The binder, an 84-residue helical miniprotein, covered a largely helical surface of a putative plasmid maintenance system antidote protein (XRE family) from the Rhizobium/Agrobacterium group. All structures and binding outcomes were computational predictions, and none was measured by experiment.

Target sequence: MCLTKICLFGTFCGMDALSTFLGETGEKLSTFAVRIGRSPSTLSRAISGRRDPSIDLARDVERGTRGRVSTIQFIEICLKAQKRGASSLQEAAE

Starting binder: ESIVDISLEEMERVARRAGEEARRLVRRFRNHVEAYRMNGGSDRDLIRMFNYYSQGIERIAEKYPKEAMRLAELLKRVMRVLMQ

Backbone model:
Amino acid sequence: MCLTKICLFGTFCGMDALSTFLGETGEKLSTFAVRIGRSPSTLSRAISGRRDPSIDLARDVERGTRGRVSTIQFIEICLKAQKRGASSLQEAAE
Amino acid sequence: ESIVDISLEEMERVARRAGEEARRLVRRFRNHVEAYRMNGGSDRDLIRMFNYYSQGIERIAEKYPKEAMRLAELLKRVMRVLMQ
């Protein structure tokens, strides 16, 4: 829990809803991707911030988790990962 | 009234309690949402919109945490409808 800052968007204190869902169900990320009709690389790149999320992908994730990971939550996960990657690249370039 | 209109009105009410930065942010958000509803746009436009306003709300949270929590909830409500 982040007692010094309120986490308004995305995962709470570094955990995200998709990781939590997969951990609880025991399903591998690659298996989940195939089950919702997507390539594992498409899903992996989105959640690691190396690819922009699509709203269609986010809908498929929401459906595949039966609402446990909403469209908005998935987009939050992807955008937060992009920010972490962008900050690292910017710091390295300086 | 739609869910979007109701939510935007509530955001404006909350922003009045959260200082000038919040008022400007919410007014800009309303204008952005109205432009999207009138003219359409891409999925990328919606995602950029969500990213921009969520960052703004996080800045508001430094001084107005309760208001920012409410604004974040309302932002998500509006964006979910637009993304349908």

At the outset, the binder's third and fourth helices lay across the target's nonpolar Phe9, Ile55, Ile72, Ile75 and Leu79, bordered by charged residues such as Asp56, Arg59, Glu76 and Lys83.

## Mutant 1

Alanine in place of Val78 and tyrosine in place of Arg80, both in helix 4, were expected to enhance affinity. Arg80 had only grazed the target's Ile72, whereas tyrosine packed its ring there and hydrogen-bonded to the target's Glu62. Position 78 made no steady contact, so tyrosine seemed the likelier cause, although it was not tested alone. This mutant became the current lead.

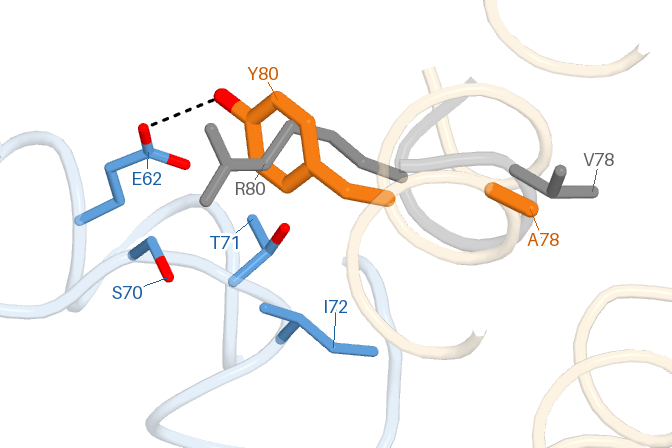
Tyrosine for Arg80 and alanine for Val78, with old side chains gray, new ones orange, and target Glu62, Ser70, Thr71 and Ile72 blue. Here and below, any dashes link polar atoms that lie close in one sampled model; the text follows the consensus of the predictions, so the two can differ.

## Mutant 2

Phenylalanine in place of Asn51 and tyrosine in place of Lys76 were predicted to be severely damaging. Asn51 had rested on the target's Leu79, and Lys76 had formed a salt bridge with the target's Glu76. The mutant could not be placed reliably; losing that charge pair was one plausible reason.

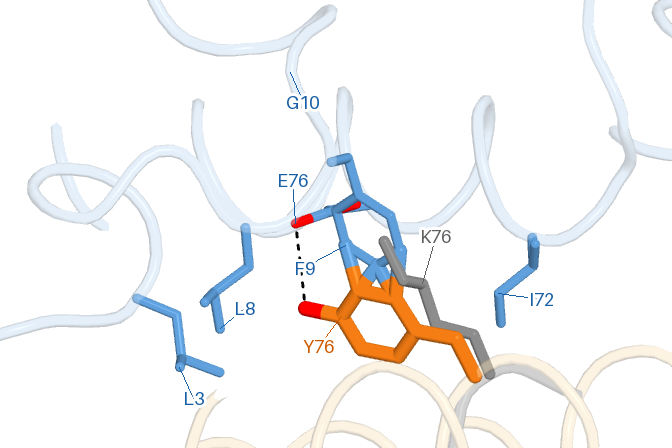
Tyrosine for Lys76, near target Phe9, Ile72 and Glu76.

## Mutant 3

With tryptophan in place of both Phe50 and Ala72, the binder was far less likely to bind, by the model. Phe50 had nestled among the target's Ile72, Ile75, Glu76 and Leu79, while Ala72 touched its Phe9. No convincing complex emerged, perhaps because the bulky rings lacked room.

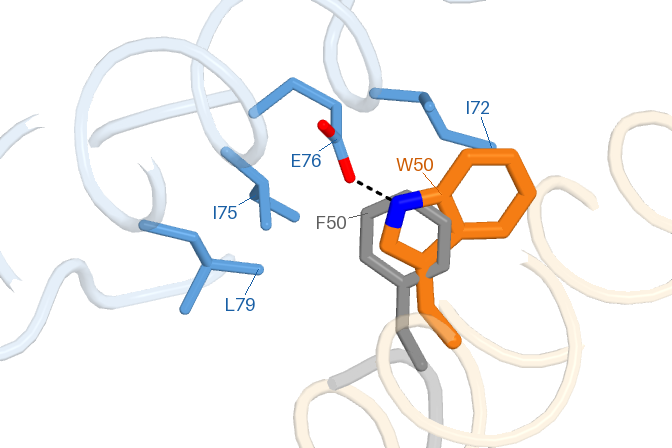
Tryptophan for Phe50, near target Ile72, Ile75, Glu76 and Leu79.

## Mutant 4

Phenylalanine in place of Leu46 and serine in place of Glu58, both in helix 3, were expected to reduce affinity. Serine gave up glutamate's salt bridge to the target's Lys83 and its packing on Leu8 and Phe9. Phe46 reached the target's Ile72, but the binder's Met83 lost hold of Ile72 and Ile75, suggesting that the ring displaced useful packing.

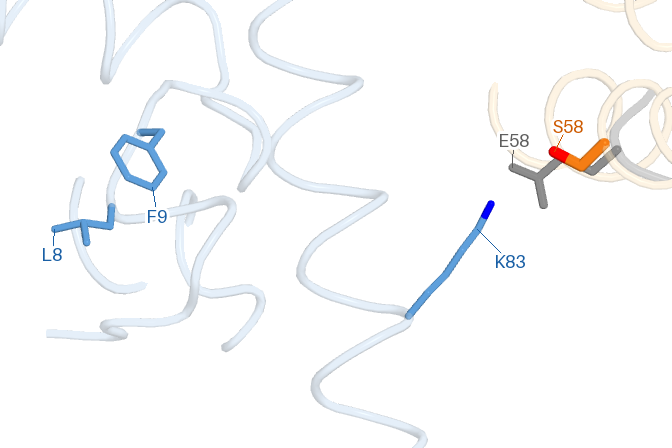
Serine for Glu58, near target Leu8, Phe9 and Lys83.

## Mutant 5

A mutant with tyrosine in place of Phe50, isoleucine in place of Glu58 and histidine in place of Tyr80 was predicted to bind much more weakly. Tyr50 gained the target's Phe9 but lost Ile75 and Leu79, Ile58 could not pair with its Lys83, and His80 made no hydrogen bond to its Glu62. Any of these losses could have contributed.

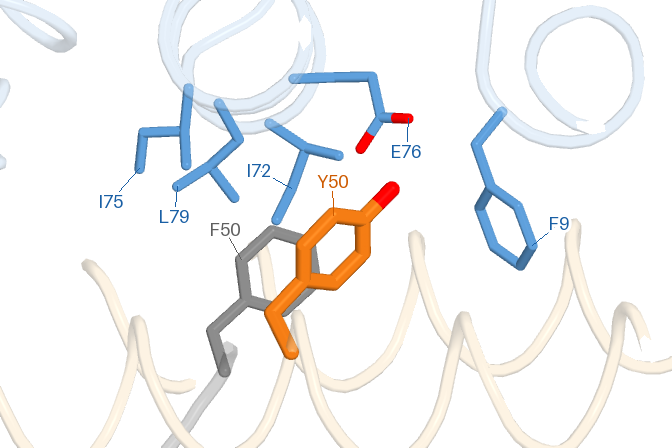
Tyrosine for Phe50, near target Phe9, Ile72, Ile75, Glu76 and Leu79.

## Mutant 6

Methionine in place of Ile47, with lysine in place of Met79, was expected to hurt badly. Ile47 had packed against the target's Ile55 and Ile75, and Met79 had brushed its Ile72. The binding position became uncertain, possibly because a flexible chain and a new charge suited this nonpolar patch poorly.

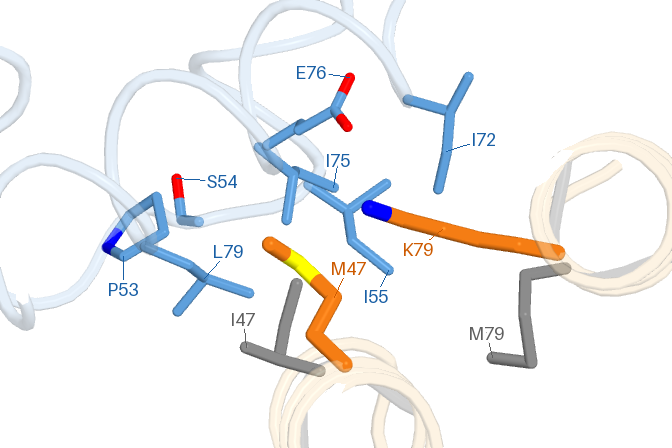
Methionine for Ile47 and lysine for Met79, laid onto the earlier pose near target Ile55, Ile72 and Ile75.

## Mutant 7

Serine in place of Ala35, glutamate in place of Gln55 and glutamine in place of Glu67 were predicted to be advantageous. Gln55 had no steady contact in the current lead, but Glu55 took over from Glu58 as the salt-bridge partner of the target's Lys83. The binder's Asn51 also gained a hydrogen bond to that lysine. Positions 35 and 67 stayed out of contact, and all three substitutions were carried forward.

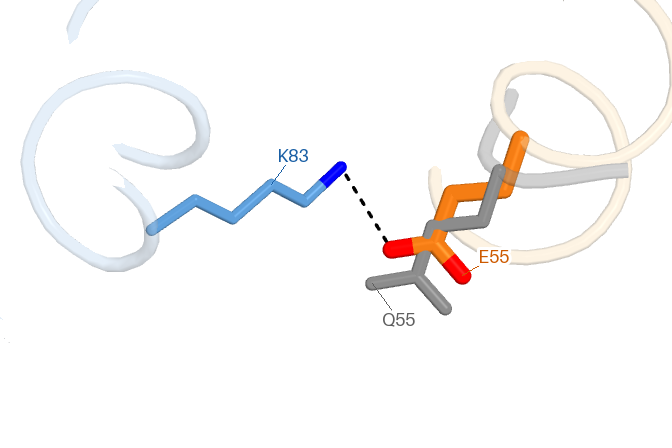
Glutamate for Gln55, near target Lys83.

## Mutant 8

Isoleucine in place of both Asp43 and Leu46, plus threonine in place of Ile47, was expected to reduce affinity sharply. All three original residues had packed around the target's Ile55. Although the change removed a negative charge near the target's Asp56, no reliable complex formed, perhaps because too much packing was disturbed.

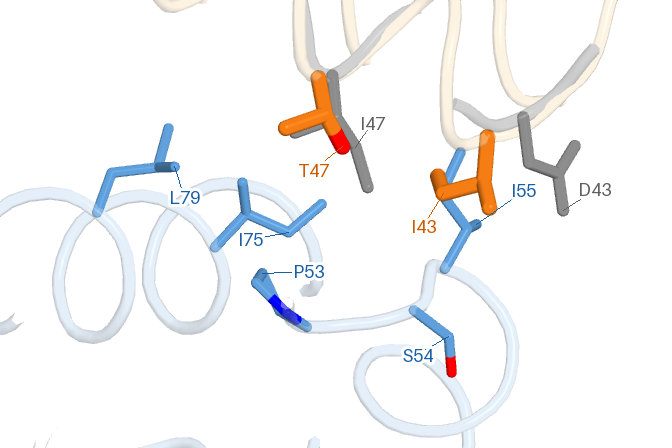
Threonine for Ile47 and isoleucine for Asp43, laid onto the earlier pose near target Ser54, Ile55 and Ile75.

## Mutant 9

Glutamine in place of Glu55 and tryptophan in place of Met79 made binding far less likely, by the model. Glutamine removed the charge facing the target's Lys83, and tryptophan added bulk where methionine had just reached its Ile72. Without a trustworthy structure, the two effects could not be separated.

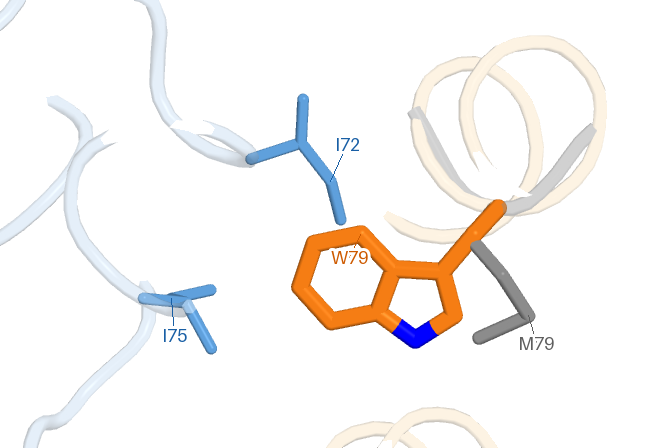
Tryptophan for Met79, laid onto the earlier pose near target Ile72 and Ile75.

## Mutant 10

Histidine in place of Phe50, leucine in place of Tyr80 and tryptophan in place of Met83 were predicted to be highly damaging, and left the binding mode unresolved. Phe50 and Met83 had both covered the target's Ile72 and Ile75, which might have accepted polar histidine or bulky tryptophan poorly. Leucine also lacked tyrosine's hydroxyl for bonding to the target's Glu62.

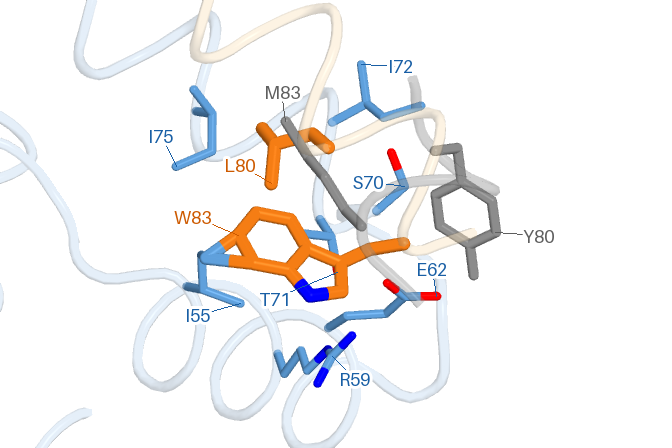
Tryptophan for Met83 and leucine for Tyr80, near target Ile55, Arg59, Glu62, Ile72 and Ile75.

## Mutant 11

With threonine in place of Ser7 and glutamine in place of Glu55, the binder was predicted to bind more weakly. Position 7 made no steady contact, while neutral Gln55 lost the salt bridge and scarcely reached the target's Lys83. New packing on the target's Leu8 and Phe9 did not compensate. Together with mutant 7, this argued for a negative charge at binder position 55.

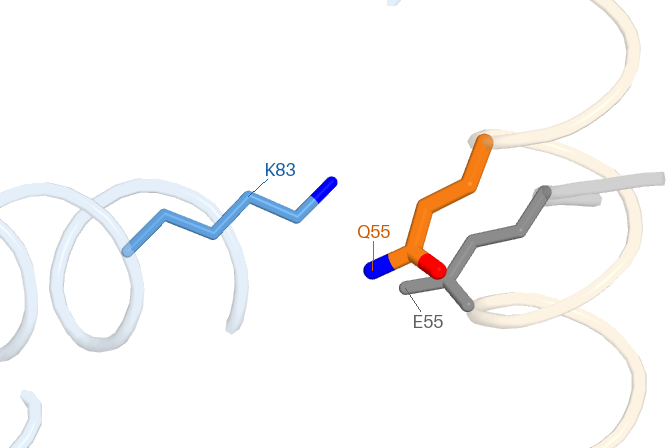
Glutamine for Glu55, near target Lys83.

## Mutant 12

Phenylalanine in place of Asn51, methionine in place of Lys76 and glutamate in place of Tyr80 were expected to hurt considerably. Nonpolar packing persisted, and Glu80 hydrogen-bonded to the target's Ser70, but the three residues' polar links to target Lys83, Glu76 and Glu62 vanished. As in mutant 2, uncharged bulk seemed a poor replacement at positions 51 and 76.

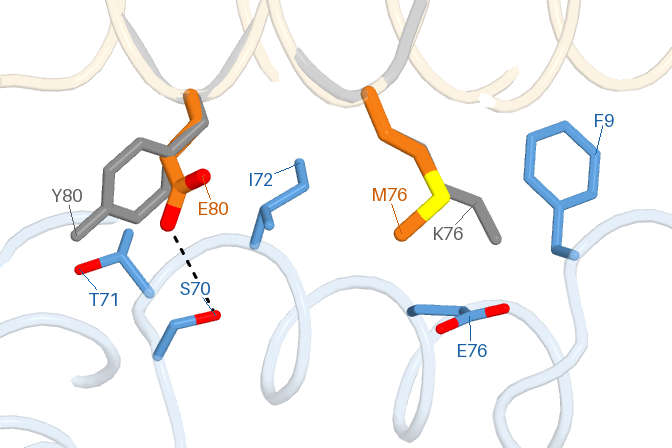
Methionine for Lys76 and glutamate for Tyr80, with the old binder laid onto the new pose near target Ser70, Ile72 and Glu76.

## Mutant 13

Affinity was expected to fall with threonine in place of Ile47 and alanine in place of Asn51. The smaller threonine kept the target's Ile55 and Ile75 but lost Ser54 and Leu79. Alanine hardly reached Leu79 and could not hydrogen-bond to the target's Lys83, whose salt bridge returned from Glu55 to Glu58. Thinner coverage of Leu79 probably contributed.

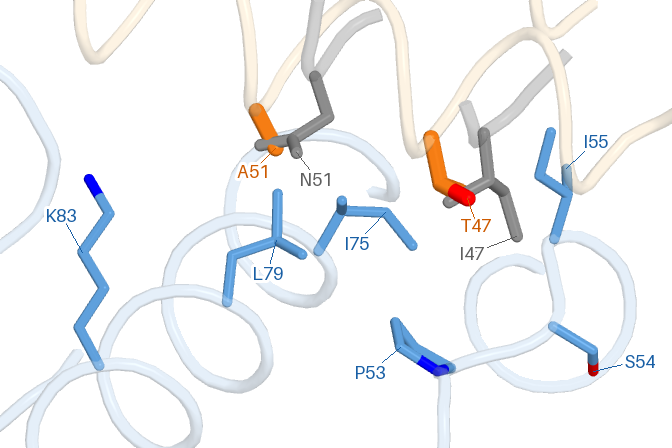
Threonine for Ile47 and alanine for Asn51, near target Ile55, Ile75, Leu79 and Lys83.

## Mutant 14

Phenylalanine in place of Asp43 and aspartate in place of the terminal Gln84 were predicted to weaken binding greatly. Asp43 had touched the target's Ile55, and Gln84 had skimmed its Arg59 and Thr71. No dependable complex was obtained, and these modest contacts did not explain why.

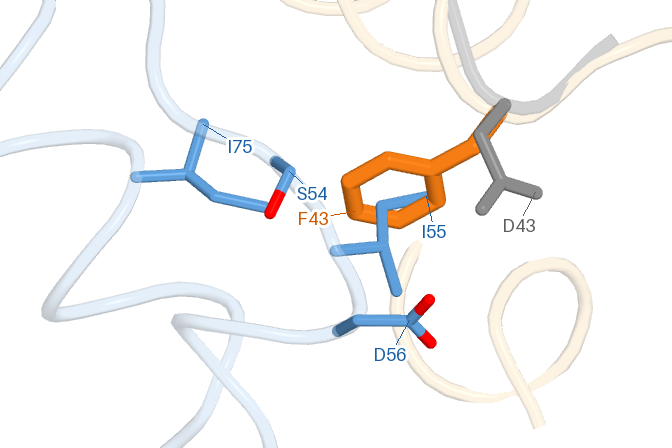
Phenylalanine for Asp43, laid onto the earlier pose near target Ser54, Ile55 and Asp56.

## Mutant 15

Glutamine in place of Glu1 and arginine in place of Met38, in helix 2, were expected to help. Neither position touched the target steadily before or after, so contacts offered no explanation. This mutant became the current lead.

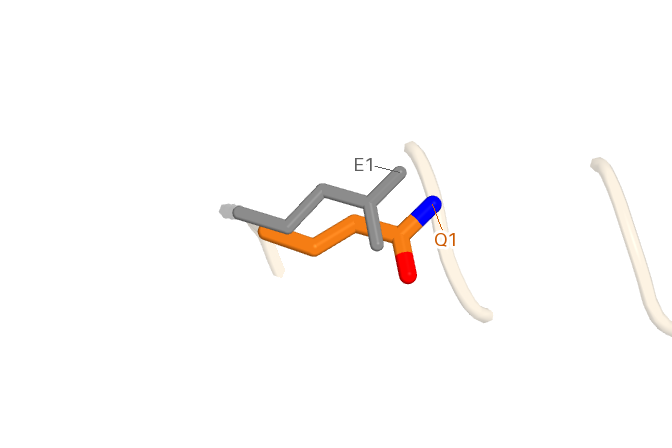
Glutamine for Glu1, with no target residue close enough to draw.

## Mutant 16

Valine in place of Met83 and lysine in place of Gln84 were predicted to be damaging. Valine kept the backbone hydrogen bond to the target's Arg59 and the contact with Ile55, but no longer reached Ile72 or Ile75. Lys84 was as marginal a contact as glutamine, so the shorter side chain at 83 was the likelier cause.

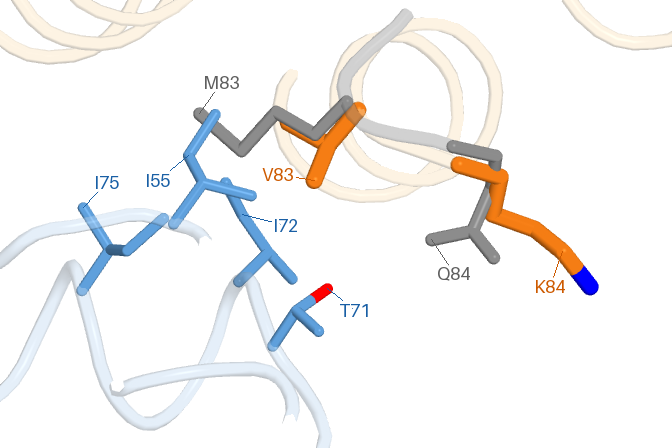
Valine for Met83 and lysine for Gln84, near target Ile55, Thr71, Ile72 and Ile75.

## Mutant 17

Valine in place of Ile60 and histidine in place of the binder's Glu62 were predicted to be tolerated, with little change. Neither helix 3 position contacted the target steadily, and extra packing elsewhere on the target's Leu8 and Phe9 brought no clear benefit. The current lead was retained.

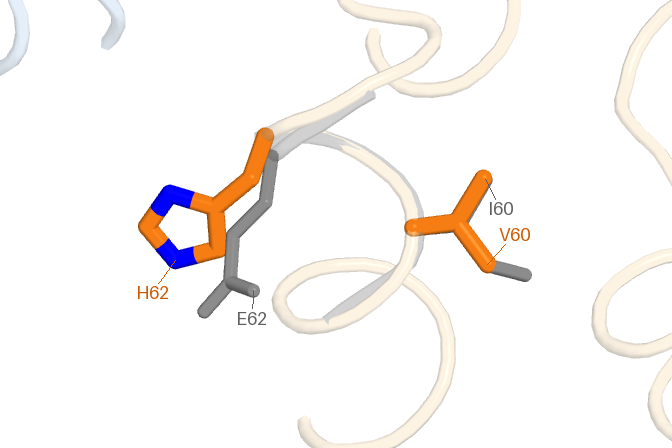
Valine for Ile60 and histidine for Glu62, with the old binder laid onto the new pose and no target residue nearby.

## What the predictions favored

Mutant 15 was the best overall, with a confidently modeled interface and much better predicted binding than the starting design. It combined the substitutions of mutants 1, 7 and 15.

Final binder: QSIVDISLEEMERVARRAGEEARRLVRRFRNHVESYRRNGGSDRDLIRMFNYYSEGIERIAEKYPKQAMRLAELLKRAMYVLMQ

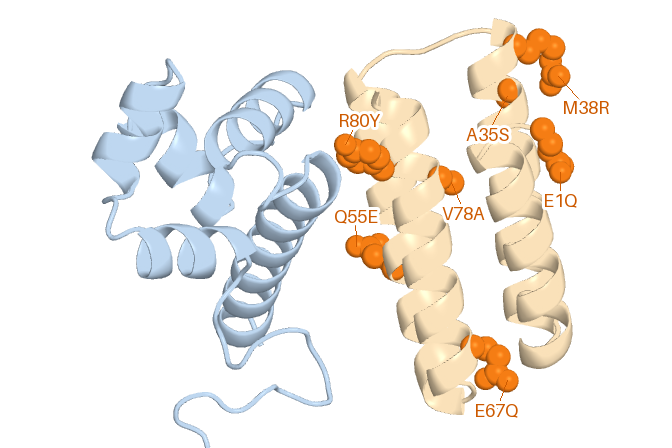
The final complex, with the target pale blue, the binder pale orange and side chains changed from the start as orange spheres.

The predictions favored a close-fitting nonpolar center over the target's Ile55, Ile72, Ile75 and Leu79: leucine at binder position 46, isoleucine at 47, phenylalanine at 50 and a long methionine at 83. Around it they favored matched polar partners, with Asn51 and Glu55 facing the target's Lys83, Lys76 facing its Glu76, and Tyr80 bonding to its Glu62. The binder's Arg44 also paired with the target's Asp52, although it was never varied.

Because substitutions came in groups, individual roles remained inferences. The predictions argued against enlarging, shortening or adding polarity to the central side chains, against bulk or charge at binder position 79, and against trading the surrounding salt bridges and hydrogen bonds for more nonpolar contact.